# Side-chain replacements in a nanobody directed at a UPF0102 protein

The target was UPF0102 protein SAMN04488068_2930, from Gammaproteobacteria.

Target sequence: MKGADAEDRALHYLQRQGLTLVRRNFRARGGEIDLVMRERDLLVLVEVRKRSSARYGDAAESVDARKRGRIVLAARWLLMQQPALARLATRFDVIAIDGDDRINWIRAAFDAGD

Starting nanobody, numbered sequentially along the chain: EVQLVESGGGLVQPGGSLRLSCAASGRTFSSYNMGWFRQAPGQEREFVALILAIGGITDYSDSAKGRFTISRDNAKNTVYLQMNSLKPEDTGVYFCAAKDLRTFRWAYWGQGTQVTVSS

Modelled complex:
């Protein structure tokens, strides 16, 4: 479960970068998307991750295959629910917040088939 | 992974109708979200209509609503765009497109078919 404070920080950061919020905390059968954003003609689906106090290797910013599958499944349900969003190309991003509260925005962190 | 070929374009008078076809080849046509886009000379390609693979759910641009109908026939691997009440502003090259199943980008495009609406 992700902290609401981390998601708020990620959202405000992305809004300062020029993205607009479409939806947050979208839940569907088998999946969830933390932030659904729009950047010009791109639909940007964002996973927010906060680094734990425990050591969390170089893969802290990566999203494992099971989680990626859940995000992709939720994306398909999102498009069925809001078909106008299907006009846009989709990109999957990660916002990683480290122990010093620094934000690392990883554009195109994974493809749907990864 | 899918090849698309449009047909059915032509010259038509204002108020007329055309039906565009998009023949798809390759794997798993029935799984693709499909769309029609158009491009007038000197303009960026713009969205016209889409049809989802699941549920047959459709969406249209403001300019297409009420005049155009997108449909699909999975048995024939074909997508259609019925265009009615055509206006000179509809003139352009019409492209069929399919969304990549993995990246959700409009990745597969046909060569386009010309539609000209002129008196």
């Amino acid at each position: 479960m992700k902290g609401a404070d981390a998601e708020d920080r990620a959202l405000h950061y992305l809004q300062r970068q020029g993205l607009t919020l479409v939806r947050r905390n979208f839940r569907a059968r088998g999946g969830e998307i933390d932030l659904v954003m729009r950047e010009r003609d791109l639909l940007v689906l964002v996973e927010v991750r906060k680094r734990s106090s425990a050591r969390y290797g170089d893969a802290a910013e990566s999203v494992d295959a099971r989680k990626r599958g859940r995000i992709v499944l939720a994306a398909r349900w999102l498009l069925m629910q809001q078909p106008a969003l299907a006009r846009l190309a989709t990109r999957f991003d990660v916002i990683a917040i480290d122990g010093d509260d620094r934000i690392n925005w990883i554009r195109a962190a994974f493809d749907a088939g990864d | 992974e899918v090849q698309l070929v449009e047909s059915g374009g032509g010259l038509v008078q204002p108020g007329g109708s055309l039906r565009l076809s998009c023949a798809a080849s390759g794997r798993t046509f029935s799984s693709y979200n499909m769309g029609w886009f158009r491009q007038a000379p000197g303009q960026e390609r713009e969205f016209v209509a889409l049809i989802l693979a699941i549920g047959g759910i459709t969406d249209y641009s403001d300019s297409a609503k009420g005049r155009f109908t997108i449909s699909r026939d999975n048995a024939k691997n074909t997508v259609y765009l019925q265009m009615n009440s055509l206006k000179p502003e509809d003139t352009g090259v019409y492209f069929c497109a399919a969304k990549d199943l993995r990246t959700f980008r409009w990745a597969y495009w046909g060569q386009g078919t010309q539609v000209t609406v002129s008196s």

All structures and binding outcomes described here were computed predictions, not measurements.

## D to W at position 59, K to L at position 99

With these binder replacements, the complex was predicted to be less stable. In the starting design, D59 of CDR2 lay against target P83 and A84 and formed a salt bridge with target R87, while K99 of CDR3 hydrogen-bonded to the target backbone at A86 and L88. Neither new side chain could supply those polar interactions, a plausible cause of the loss, although the mutant could not be placed reliably. The starting design remained the running best.

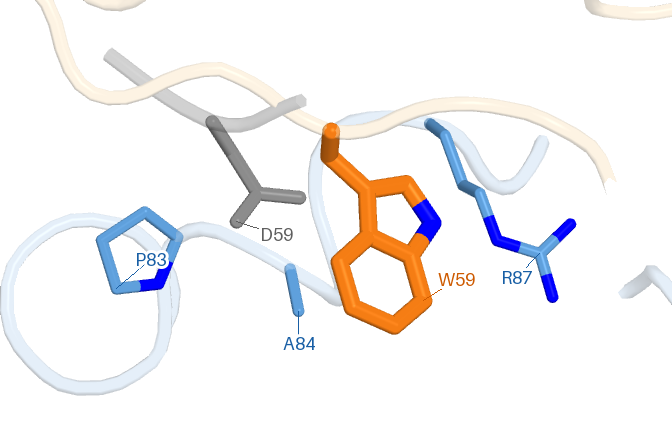
D to W at binder position 59 with target P83, A84 and R87, the old side chain gray, the new one orange and the target residues blue. The close-ups each come from a single predicted structure, whose polar contacts are dashed; only those that persist from model to model count as bonds in the text.

## D to N at position 59, L to I at position 101

This mutant was expected to hold the target more weakly, and it was set aside. Asparagine resembles aspartate in shape but lacks the charge to pair with target R87. Binder L101, in CDR3, had only grazed target R76, so the charge seemed the likelier cause, but the new binding mode was uncertain.

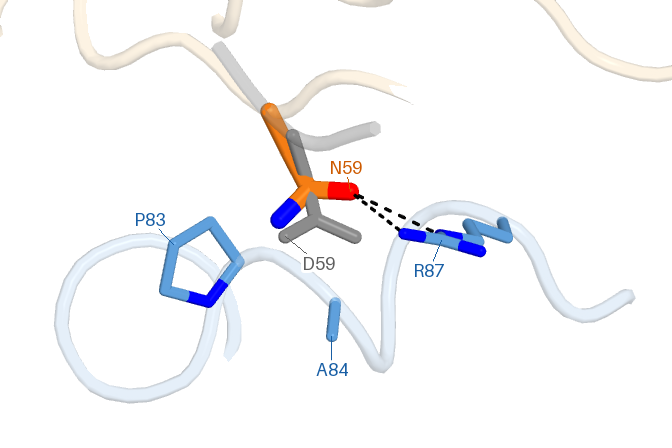
D to N at binder position 59, with target P83, A84 and R87.

## T to M at position 58, K to M at position 99

Once these replacements were made, predicted recognition of the target improved greatly. Binder M99 exchanged the lysine's hydrogen bonds for packing against target A86, suggesting that a flexible, uncharged chain suited this largely nonpolar spot. In CDR2, T58 had brushed target P83, whereas M58 made no persistent contact, and elsewhere binder F104 lost its packing on target A112. The contacts pointed to position 99 without isolating it. The pair became the running best.

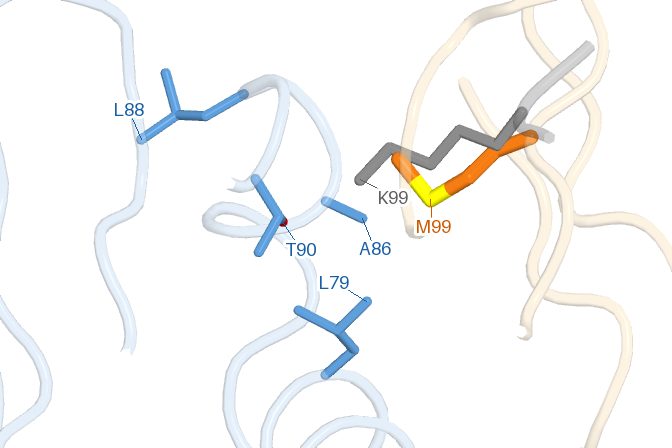
K to M at binder position 99, with target L79, A86, L88 and T90.

## S to D at position 31, G to F at position 55, L to M at position 101

Compared with the running best, this mutant showed a large loss in computed affinity. Position 31, in CDR1, made no lasting contact as either residue. In CDR2, F55 reached target M80 where glycine had offered nothing, and binder M101 packed against target R76 in place of the backbone hydrogen bond that L101 now made to it. That lost bond may have mattered, but the contacts hardly explained so large a decline. Nothing was carried forward.

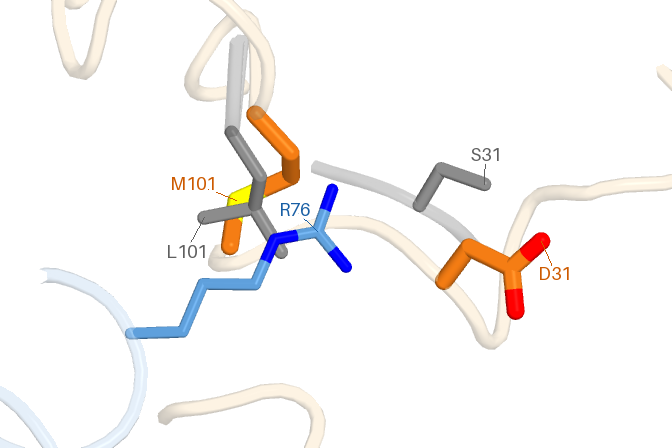
L to M at binder position 101 and S to D at position 31, with target R76.

## I to G at position 54, R to K at position 102, F to W at position 104

Predicted binding worsened sharply with these replacements, and they were dropped. Binder I54 in CDR2 had rested on target M80, while R102 in CDR3 made only glancing contacts. Nearby, F104 had packed among target V72, A75, R76, L79 and T90 and hydrogen-bonded to T90 through its backbone. No dependable pose emerged, but glycine presumably gave up packing, and tryptophan may have been too large for the site.

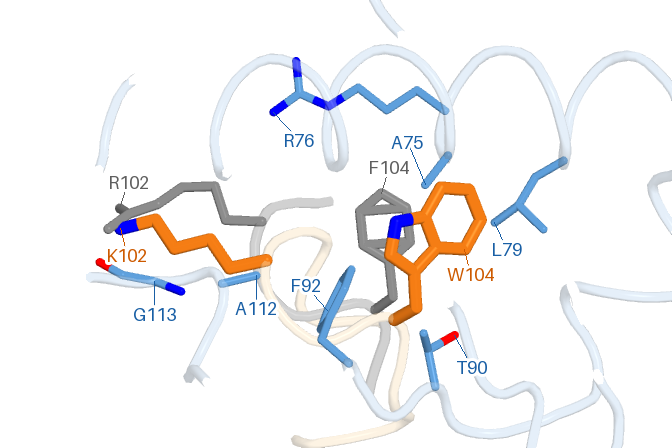
F to W at binder position 104 and R to K at position 102, laid onto the earlier pose, with target residues including R76, L79, T90 and G113.

## L to F at position 50, D to A at position 59, F to Y at position 104

The complex carrying these changes was modelled as far less stable, with no clear binding mode. Binder L50, in CDR2, had packed against target A86 and R87. A ring there may have crowded them, while alanine removed the charge facing R87 and tyrosine brought a hydroxyl to a mostly nonpolar site. The running best stood.

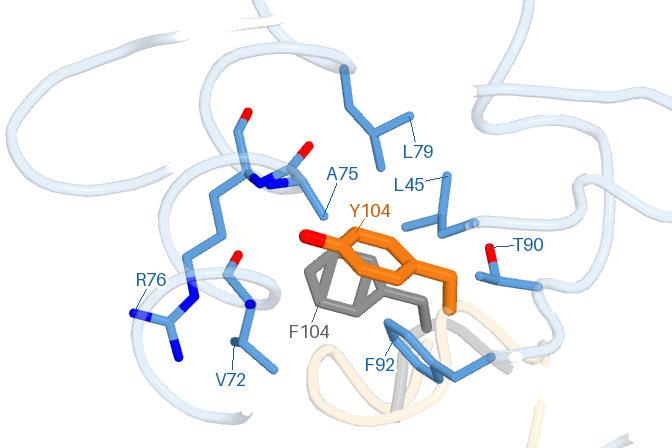
F to Y at binder position 104, laid onto the earlier pose, with target residues including V72, A75, L79 and F92.

## T to I at position 28, G to F at position 55

With this pair, the target was predicted to be held much more weakly. Position 28, in CDR1, had no steady contact before or after. Binder F55 again met target M80, and the backbone hydrogen bond from binder L101 to target R76 again disappeared. The ring may have shifted the fit of the surrounding loops, although the contacts did not establish this. Neither replacement was kept.

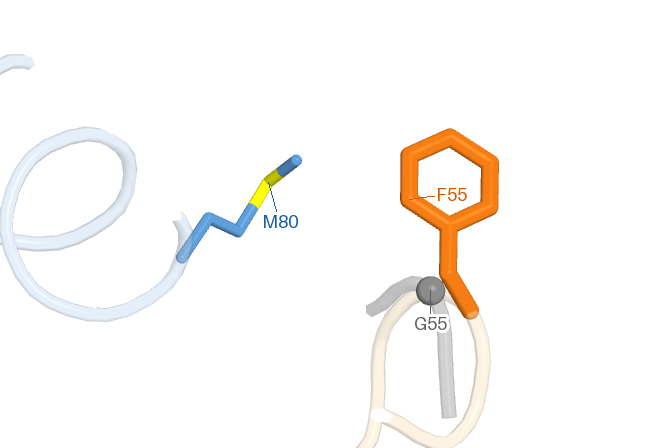
G to F at binder position 55, with target M80.

## I to A at position 57, D to N at position 59, L to V at position 101

Modelled recognition deteriorated severely, and the mutant was discarded. Binder I57, in CDR2, had covered target M80 and P83, and L101 had bonded to target R76 through its backbone. Both side chains were shortened, and the charge opposite target R87 was removed again. Without a trustworthy pose, these effects could not be separated.

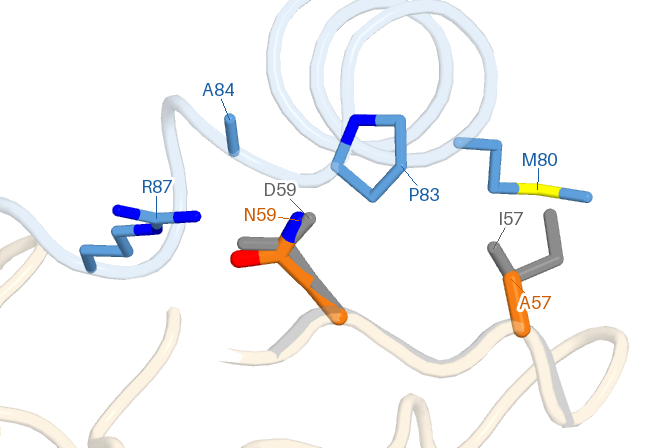
D to N at binder position 59 and I to A at position 57, laid onto the earlier pose, with target M80, P83, A84 and R87.

## L to F at position 50, I to L at position 57, R to G at position 105

Against the target, this mutant showed a steep fall in predicted affinity and could not be positioned with confidence. Binder D59 was intact, but L50 beside target A86 and R87 was enlarged, and I57 over target M80 and P83 was reshaped. R105, in CDR3, had scarcely touched target T90, though glycine there could have loosened the loop. The running best was unchanged.

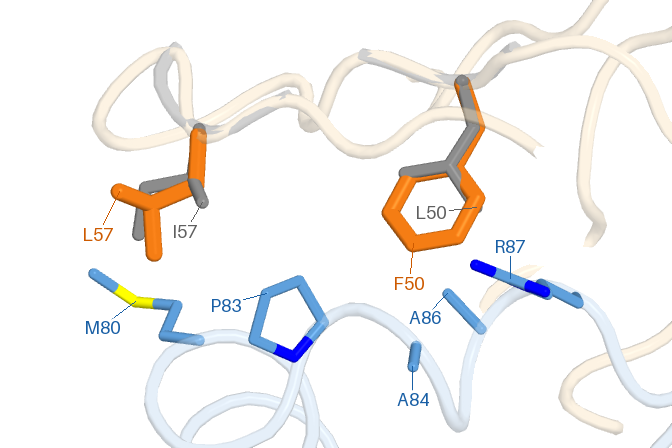
L to F at binder position 50 and I to L at position 57, laid onto the earlier pose, with target M80, P83, A84, A86 and R87.

## D to W at position 59, T to V at position 103, R to Y at position 105

Computed binding became much worse, so none of these was retained. Binder T103 and R105 of CDR3 had lain only lightly against the target around T90. Losing the salt bridge to target R87 was therefore the readiest explanation, though the mutant's geometry was unresolved.

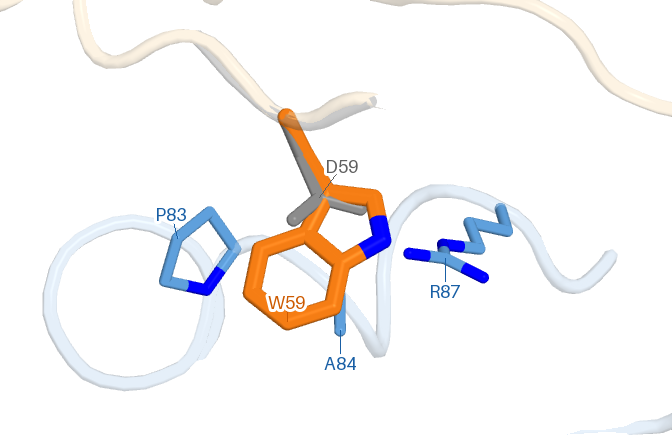
D to W at binder position 59, laid onto the earlier pose, with target P83, A84 and R87.

## D to P at position 59, L to I at position 101, F to I at position 104

Given these replacements, the complex was expected to be much less stable, and no reliable pose was found. Proline removed the partner of target R87 and restricted the binder's backbone. The isoleucines branch close to the main chain, which may have disturbed CDR3 where it had hydrogen-bonded to target R76 and T90. The mutant went no further.

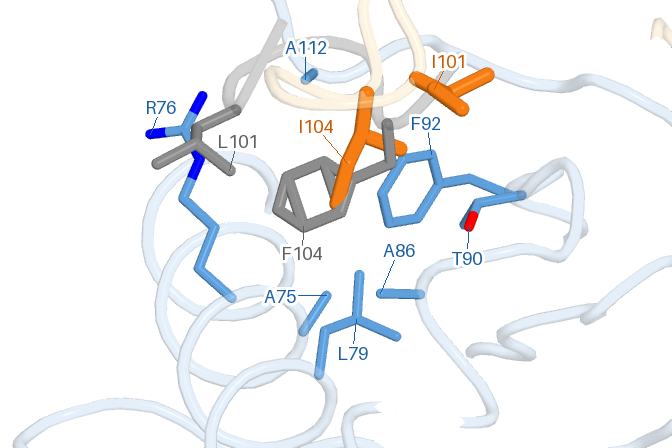
F to I at binder position 104 and L to I at position 101, with target residues including A75, R76, L79 and T90.

## M to I at position 99, T to L at position 103

This mutant was predicted to hold the target far more weakly and was not pursued. Binder M99 had packed on target A86, while T103 skimmed target T90, F92 and residues 111 to 113. Its pose was uncertain, but the stiffer isoleucine may have fitted less well than methionine, or leucine may have been too bulky at position 103.

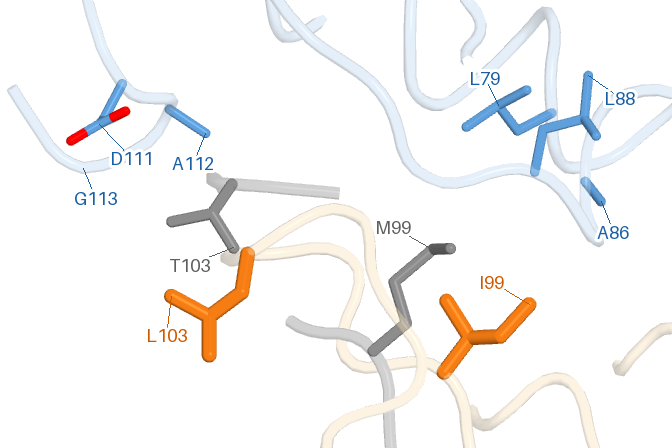
M to I at binder position 99 and T to L at position 103, with target L79, A86, L88, D111, A112 and G113.

## L to M at position 101, F to L at position 104, R to N at position 105

With these changes, predicted recognition improved. Binder M101 kept the backbone hydrogen bond to target R76 and added packing against it. L104 touched less than phenylalanine had, but retained target A75, T90 and a hydrogen bond to T90. N105 packed on T90 and bonded to its backbone, where arginine had barely reached. Elsewhere, binder M99 gained target L79, and binder L50 lost target R87. The smaller residues may have let CDR3 settle against the target's strand. All three entered the running best.

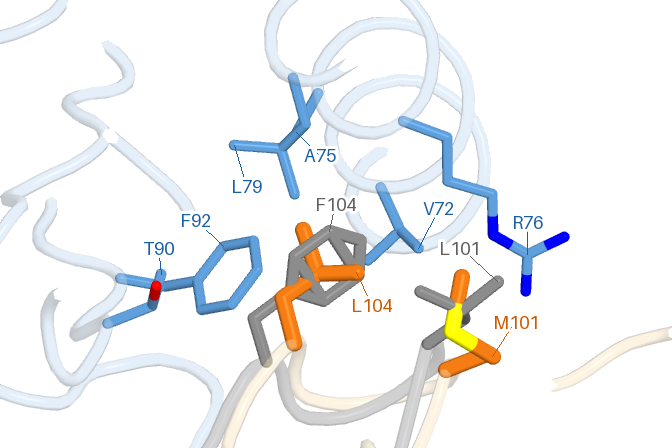
F to L at binder position 104 and L to M at position 101, with target V72, A75, R76, L79, T90 and F92.

## M to K at position 99, T to N at position 103, L to F at position 104

The outcome for this mutant was a large loss in computed affinity. Binder K99 recovered its hydrogen bonds to target A86 and L88 but lacked methionine's packing on target L79, and N103 stayed peripheral. F104 spread across more of the target, reaching F92, yet the backbone bond from position 104 to target T90 vanished, as did the packing of binder N105 there. New contacts from binder L50 and W106 to target R87 evidently did not compensate. The running best stood.

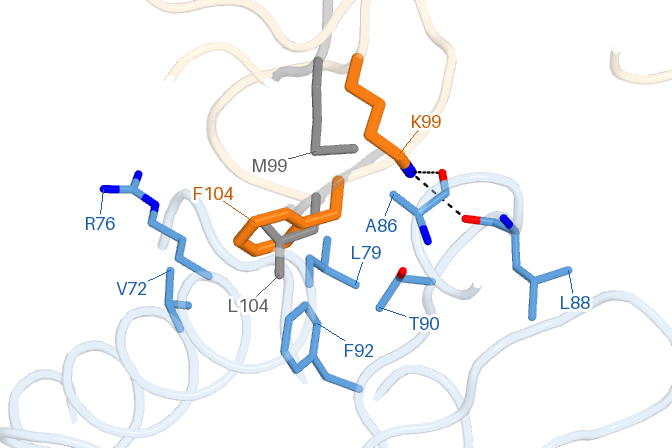
L to F at binder position 104 and M to K at position 99, with target residues including L79, A86, L88, T90 and F92.

## S to D at position 31, G to F at position 55, I to A at position 57

Predicted binding improved with this combination. Binder D31 just grazed target R76, F55 packed on target W77 as well as M80, and A57 kept M80 while releasing target P83. Binder L52 gained target L79 and P83, and binder I54 gained target R76, although binder M101 lost its backbone bond to R76. Since F55 had appeared in two poorer mutants, the smaller residue at 57 or the altered CDR3 may have let it fit. All three replacements joined the running best.

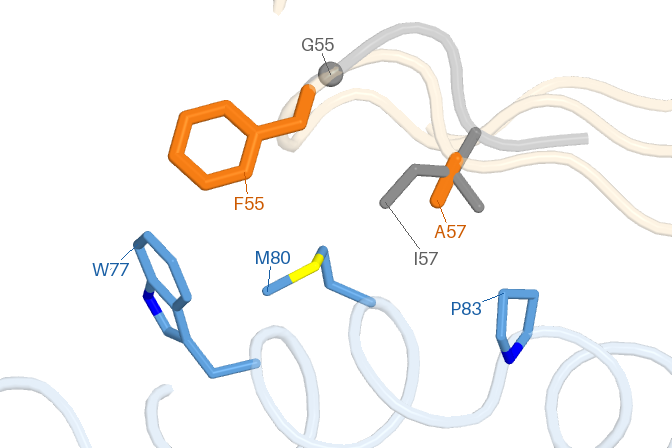
I to A at binder position 57 and G to F at position 55, with target W77, M80 and P83.

## D to T at position 59, L to F at position 104

With this pair, the modelled complex was far less stable. Binder T59 kept only target P83, losing A84 and the salt bridge to R87, and binder Y60 lost its backbone hydrogen bond to R87. F104 again touched more than leucine, this time preserving the bond to target T90, and binder M99 regained target A86. The extra packing apparently could not offset the losses at R87, and neither replacement was kept.

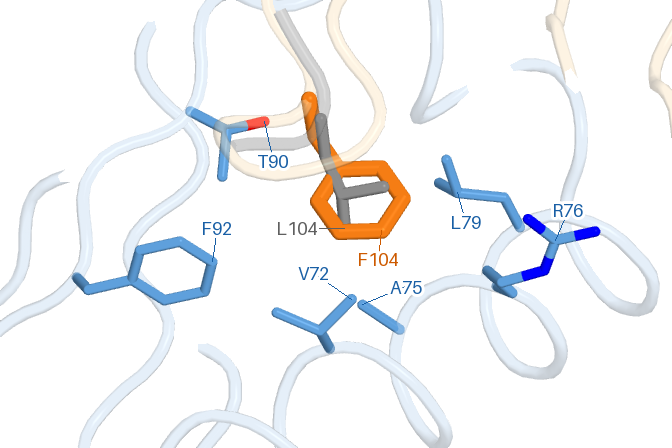
L to F at binder position 104, with target V72, A75, R76, L79, T90 and F92.

## What the predictions favored

The best design overall carried D31, F55, A57, M58, M99, M101, L104 and N105. It was predicted to bind far better than the start, with a confidently modelled interface.

Final nanobody: EVQLVESGGGLVQPGGSLRLSCAASGRTFSDYNMGWFRQAPGQEREFVALILAIFGAMDYSDSAKGRFTISRDNAKNTVYLQMNSLKPEDTGVYFCAAMDMRTLNWAYWGQGTQVTVSS

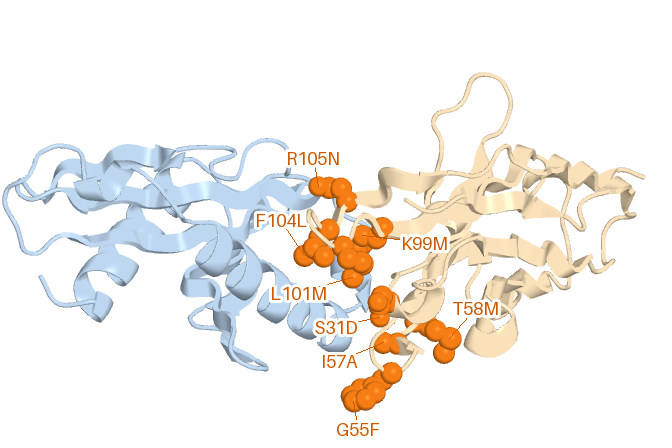
The final complex, with the target pale blue, the binder pale orange and the side chains that differ from the start as orange spheres.

The predictions favored a broad nonpolar contact with polar anchors at target R87 and T90. At R87, they favored aspartate at binder position 59, supported by binder F47 and the backbone of Y60. Every mutant that replaced D59 fared worse, although each carried other changes. At T90, they favored a backbone hydrogen bond from binder L104, whose side chain met target V72 and A75, together with a short polar N105.

Between these anchors, the target's helical surface from R76 to P83 suited hydrophobic binder residues: L52, I54, F55 in company with a small A57, and flexible methionines at 99 and 101. Binder L50 packed on target A86, and binder W106 hydrogen-bonded to its backbone.

The predictions argued, always through combined replacements, against losing the charge at binder position 59, placing phenylalanine at 50, using isoleucine or valine at 101, or returning to lysine at 99 or an aromatic ring at 104. More contacts did not by themselves mean better predicted binding, and a replacement's value appeared to depend on the residues around it.